Biochemist: The target is a type II toxin-antitoxin RelE/ParE family toxin from Motilimonas, possibly just one domain: MNQEVRIEYTETFEQLTNNLISFMAHHMEEDKAIEKILATIEHFEDLVKENPLAAPLSLTLLDLGIKTLREYKYNGLRILYKIKEQEMTTIQCSVIISQRQDIERVLVDHCILYK

The starting binder is a nanobody: EVQLVESGGGLVQPGGSLRLSCAASGFTLMLLTLIGWVRRAPGKGEELVARVRVGFGKTYYADSVKGRFTISADISKNTAYLQMNSLRVEDTAVYYCARLRVGSFGDIPFDIWGQGTLVTVSS

Predicted structure:
Amino acid sequence: MNQEVRIEYTETFEQLTNNLISFMAHHMEEDKAIEKILATIEHFEDLVKENPLAAPLSLTLLDLGIKTLREYKYNGLRILYKIKEQEMTTIQCSVIISQRQDIERVLVDHCILYK
Amino acid sequence: EVQLVESGGGLVQPGGSLRLSCAASGFTLMLLTLIGWVRRAPGKGEELVARVRVGFGKTYYADSVKGRFTISADISKNTAYLQMNSLRVEDTAVYYCARLRVGSFGDIPFDIWGQGTLVTVSS
């Protein structure tokens, strides 16, 4: 019932958070962009801590052969994560971007998808 | 090796102030890092007194310390701080700096703990 769930953020996720702040700051005040990003992250954390499977597998990434990443969409943003099962359930978040961005391009630019 | 090292504890009179420091090594304080201060008084459980999401500056304070304590972080020094003002006898405890796991909010789950620093408030 009250199973312990750990949420981790990769270094790529942290880098993409910075990039997303900069991107959104072209169209809104930086403080507002930060508030929106944090609200999205907190909503995500609340949801997946209760149900790690709350978001579906990413259809776009499935088409690319990636079968482990789930895509959470909220408030014009998306978070990609996978579930690791060891001593405890761990949710590893690797990508945060605007829903208007090309996931494949972002992964190539920041995650070295083709290396 | 990842570590958190607290300093700044000691003996202080009621109404006094102390500033606790929490130096991180083996990892870098980043935007989403959650650093918290947890205290344990004798015979009591753990209490999360304050928490900051470092790069965002978003804070949480326990009702027992709100308005008196201020948590902050300095990324350039890889250090978090707890400024404690208007101290009371009931603030006497061992204070631990900790890195909190994101997403385990009902409990205060920690994946890295400091050694603790004693704060004694006595008249």

Where do they meet?

Structural biologist: CDR1 and CDR2 lie mainly against the toxin's helices, where hydrophobic residues sit among the glutamates E14, E42 and E45. CDR3 runs along the strand carrying V5, R6 and I7. Numbering is sequential along each chain, not an antibody scheme. All structures and outcomes here are computed, not measured.

Biochemist: The first step is R53->K. Binder R53, in CDR2, forms a salt bridge with target E45. Better binder or worse?

Structural biologist: Far worse, by prediction, with no reliable pose. Lysine keeps the charge, so arginine's reach or forked hydrogen-bonding tip may matter.

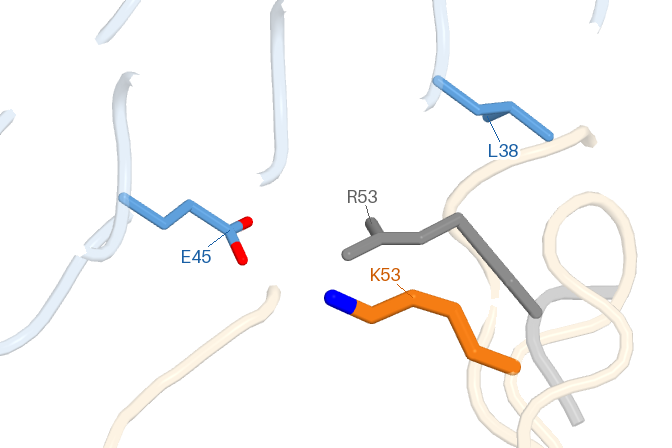
R53->K near target L38 and E45, with the old side chain gray, the new one orange and target residues blue. Only one of the repeated predictions is pictured each time, with dashes for its possible hydrogen bonds; the text follows the consensus of the predictions, so the two can differ.

Biochemist: In CDR3, V102 pairs backbones with target I7 and touches I7, Y9 and E45. How does V102->L affect the bound state?

Structural biologist: It is predicted to be destabilised, and its geometry becomes uncertain. Beta-branched valine may suit strand pairing better than leucine.

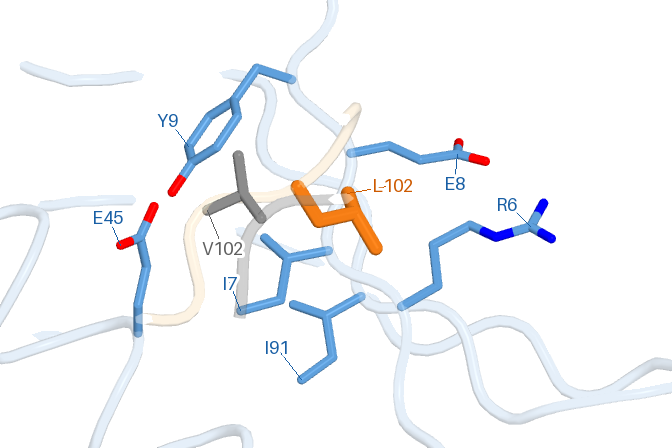
V102->L laid onto the earlier pose, near target I7, Y9 and E45.

Biochemist: R53->E reverses the binder charge facing target E45. Does it improve on the incumbent, our best design so far?

Structural biologist: No, the prediction is a large setback, without a dependable pose. Repulsion probably replaces the salt bridge.

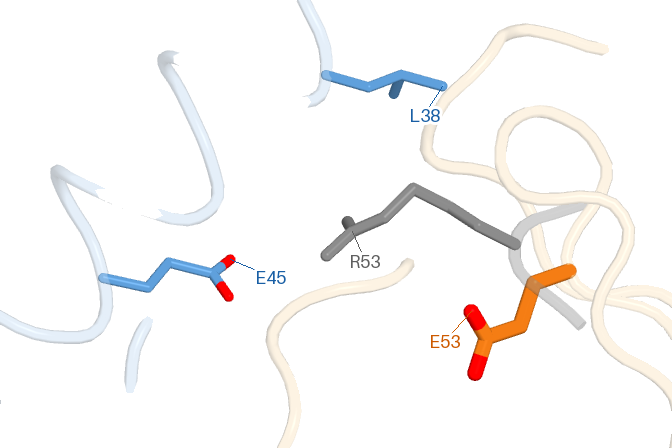
R53->E near target L38 and E45.

Biochemist: In CDR1, L31 rests on target T17 and hydrogen-bonds to E14 through its backbone. What should L31->Y do?

Structural biologist: It is expected to diminish binding. No clear placement emerges, so the contacts offer no explanation.

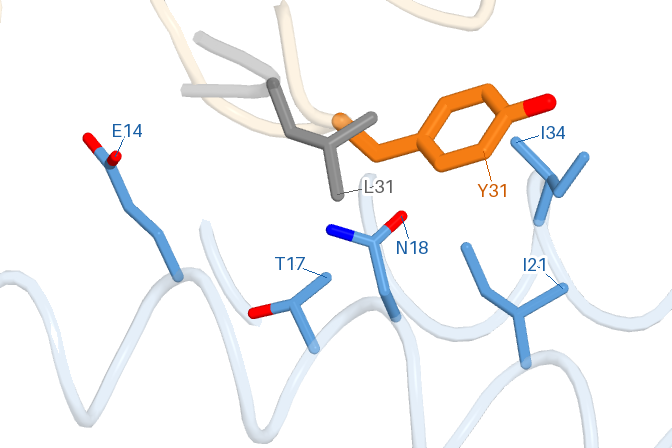
L31->Y near target E14, T17, N18, I21 and I34.

Biochemist: Binder L32 nestles against target Y9, F13, E14 and I41, with a backbone hydrogen bond to E14. Does L32->K favour binding or disfavour it?

Structural biologist: It strongly disfavours modelled binding, leaving no convincing complex. Burying a charge in that largely hydrophobic patch is probably costly.

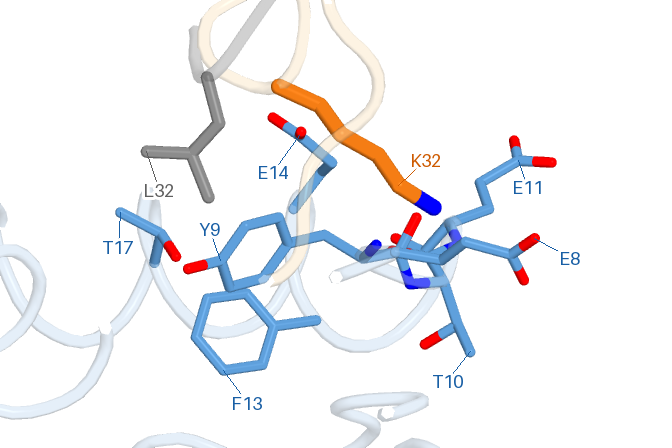
L32->K laid onto the earlier pose, near target Y9, F13 and E14.

Biochemist: In CDR3, S104 hydrogen-bonds to the backbone of target V5. Does S104->K impair binding?

Structural biologist: Yes, predicted binding is badly impaired, and the pose is unsettled. Long, charged lysine may be unable to mimic serine's close approach to the strand.

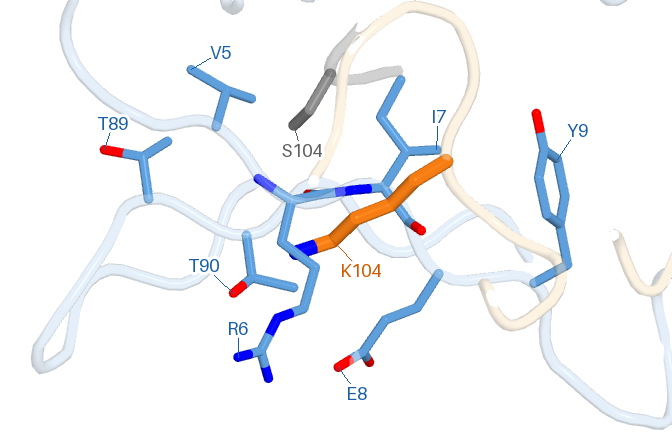
S104->K laid onto the earlier pose, near target V5, R6 and I7.

Biochemist: R53->N puts a neutral amide where the binder bridges to target E45. Better or worse?

Structural biologist: A far worse binder is predicted, with no trustworthy placement. Asparagine presumably lacks both the charge and the reach E45 calls for.

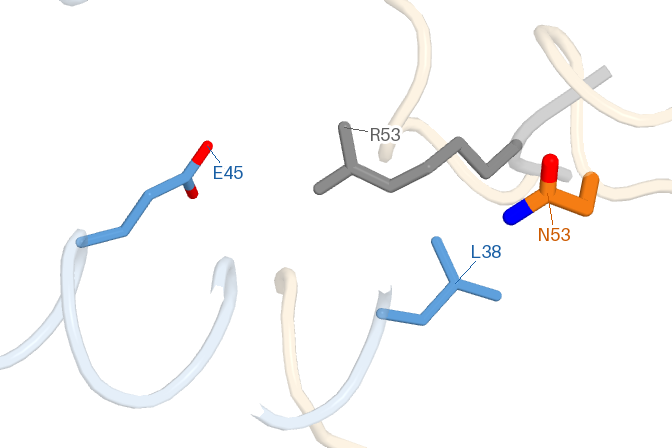
R53->N near target L38 and E45.

Biochemist: T33, in CDR1, only grazes target E14. What does T33->A do to the bound state?

Structural biologist: It stabilises the modelled complex, and this variant becomes the incumbent. A33 makes no lasting target contact. Binder F105 now meets target E4, while binder R101 and V102 stop packing against target R6 and Y9, respectively. The benefit may be indirect, through how the loops settle.

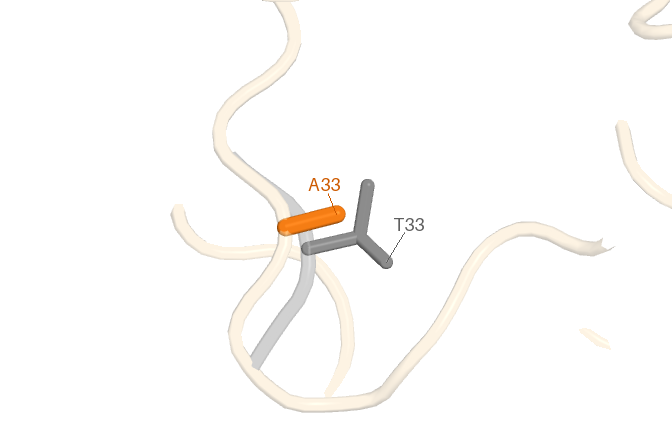
T33->A, with no target residue close enough to draw.

Biochemist: With A33 carried forward, L31->W replaces the leucine that touches target T17 and bonds through its backbone to E14. An improvement?

Structural biologist: No, it is predicted to fall far behind this incumbent. Without a credible pose, I can't assign a cause.

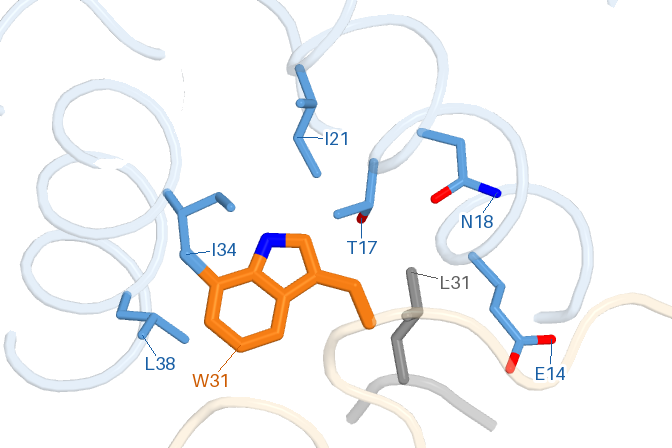
L31->W near target E14, T17, N18, I21, I34 and L38.

Biochemist: Binder R53 still bridges to target E45. What is expected of R53->K in the A33 background?

Structural biologist: Sharply diminished binding is expected, again with an uncertain pose. Positive charge alone seems insufficient.

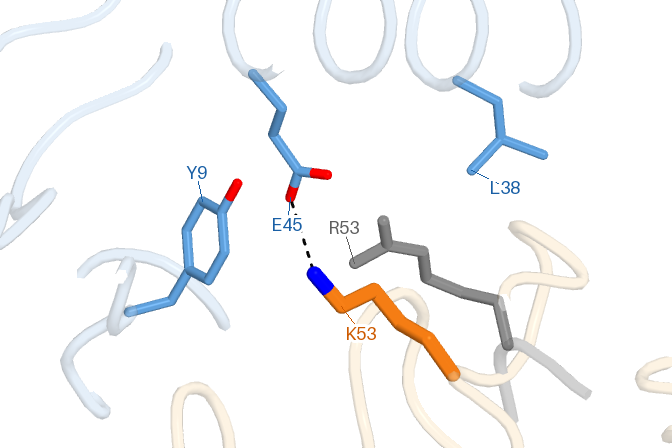
R53->K near target Y9, L38 and E45.

Biochemist: F56, in CDR2, lies against target I34, I37 and L38. Is F56->Y favourable or unfavourable?

Structural biologist: Highly unfavourable in the prediction, which gives no firm placement. Tyrosine adds just a hydroxyl, but these aliphatic side chains probably leave it without a hydrogen-bonding partner.

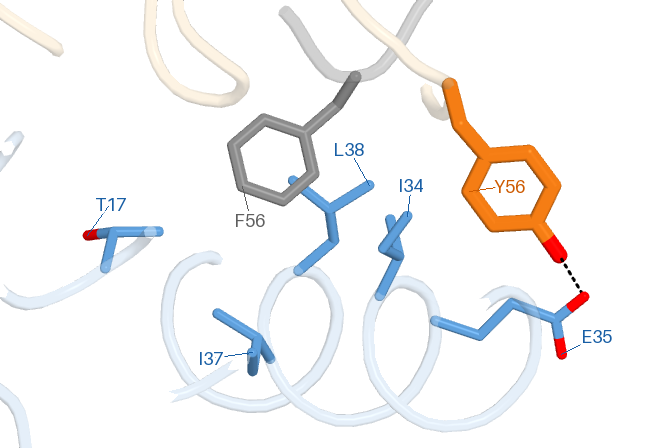
F56->Y near target I34, I37 and L38.

Biochemist: In the incumbent, S104 pairs backbones with target V5. Does S104->F impair binding?

Structural biologist: Yes, computed binding weakens. F104 leans on target E4, and binder R101 regains packing against target R6, but the V5 hydrogen bond disappears. The added packing apparently fails to repay that loss.

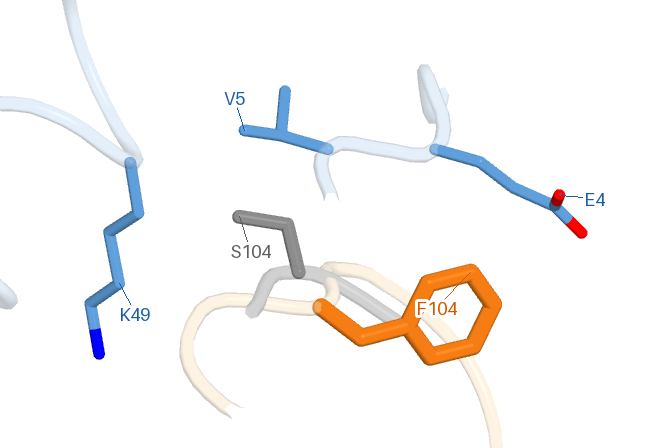
S104->F near target E4, V5 and K49.

Biochemist: Next door in CDR3, G103 just brushes target V5, I7 and K49. Does G103->S make a better or worse binder?

Structural biologist: A much worse one, as modelled, with no reliable arrangement. The loop may need glycine's backbone freedom, or lack room for a side chain.

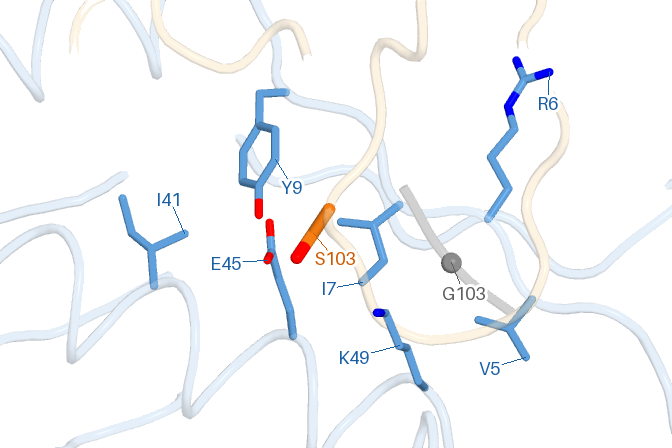
G103->S laid onto the earlier pose, near target V5, I7 and K49.

Biochemist: K58, in CDR2, lies along target L38 and E42, forming a salt bridge with the latter. How does K58->R affect the bound state?

Structural biologist: It is predicted to be greatly destabilised, with the pose in doubt. The charge is unchanged, so lysine's slimmer tip may simply fit better.

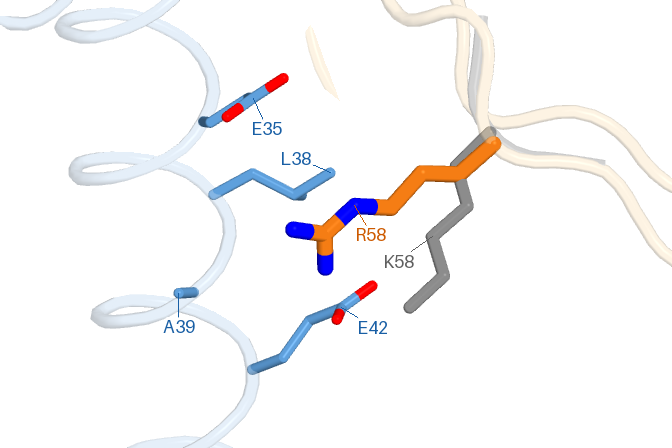
K58->R laid onto the earlier pose, near target L38 and E42.

Biochemist: S104->P changes the binder residue whose backbone pairs with target V5. Does it beat the incumbent?

Structural biologist: No, it is computed to be far worse, and no clear complex forms in the model. Proline lacks an amide hydrogen and constrains the backbone, so it may, like the other replacements, disrupt the bond to V5.

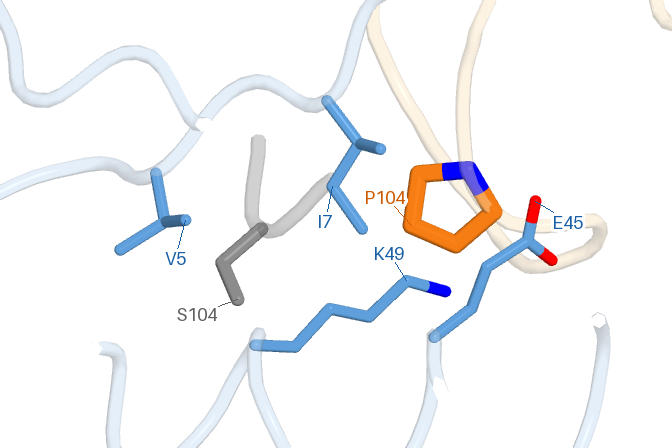
S104->P laid onto the earlier pose, near target V5 and I7.

Biochemist: R101, in CDR3, bridges to target E4 in the starting design, but in the incumbent it merely sits near the like-charged target R6. What should R101->Y do?

Structural biologist: It is expected to enhance binding, and it joins A33 in the incumbent. Y101 packs against target R6, plausibly exchanging repulsion for a favourable contact between ring and cation. Binder S104 adds a hydrogen bond to the target V5 backbone and binder F105 reaches target N2, although binder R99 now approaches the like charge of R6.

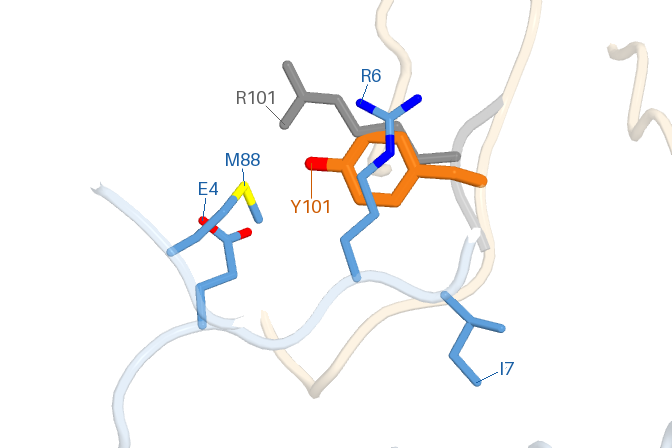
R101->Y near target E4, R6, I7 and M88.

Biochemist: Binder L31 still touches target T17 and bonds through its backbone to E14. With A33 and Y101 present, does L31->W favour or disfavour binding?

Structural biologist: It favours predicted binding and is kept. W31 retains both contacts, spreads over target N18, I21 and I34, and hydrogen-bonds to N18. Binder F56 gains target I41, while binder M30 and F105 lose target E11 and N2, respectively. Only Y101 separates this from the earlier W31 variant, so the effect depends on context. Perhaps a better-seated CDR3 lets the large ring use that helical surface.

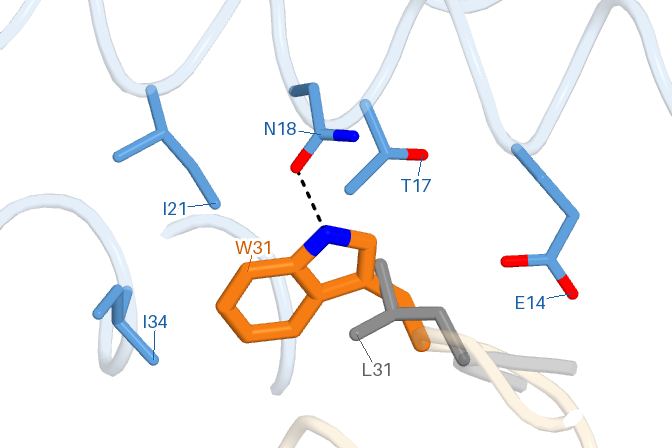
L31->W near target E14, T17, N18, I21 and I34.

Biochemist: Binder L32 remains against target Y9, F13, E14 and I41, its backbone bonded to E14. Does L32->R impair binding?

Structural biologist: Yes, severely in the prediction, with no dependable pose. As with lysine, a charged side chain probably suits this hydrophobic patch poorly.

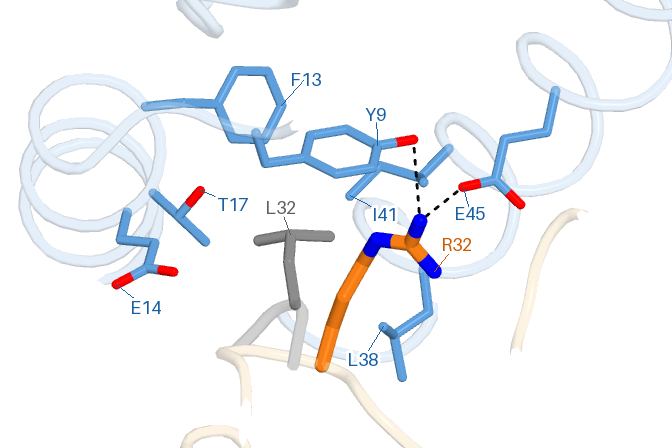
L32->R near target Y9, F13, E14 and I41.

Biochemist: Which design is best overall?

Structural biologist: The one carrying T33->A, R101->Y and L31->W: EVQLVESGGGLVQPGGSLRLSCAASGFTLMWLALIGWVRRAPGKGEELVARVRVGFGKTYYADSVKGRFTISADISKNTAYLQMNSLRVEDTAVYYCARLYVGSFGDIPFDIWGQGTLVTVSS

It is predicted to bind far better than the start, though confidence in its modelled interface is only moderate.

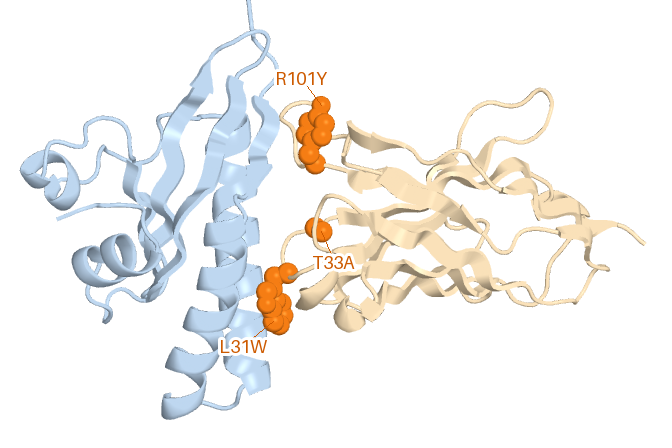
The final complex, with the target pale blue, the binder pale orange, and the side chains from L31->W, T33->A and R101->Y as orange spheres.

Biochemist: So what does this target want from a binder?

Structural biologist: On the helices, the predictions favour hydrophobic packing from binder L32 and F56, flanked by salt bridges from R53 to target E45 and from K58 to target E42. Along the strand, they favour compact residues: binder V102 and S104 bonding to the backbone of target I7 and V5, with glycine between them. Target R6 is better served by tyrosine than arginine at binder position 101, and also forms a salt bridge with binder D111 in the final model. Alanine is preferred to threonine at binder position 33, and tryptophan at 31 helps only in the background containing Y101.

The predictions argue against positive charge at binder position 32, a hydroxyl on the ring at 56, and larger side chains or proline in place of the compact residues at 102 to 104. They also warn against treating lysine and arginine as interchangeable at 53 or 58.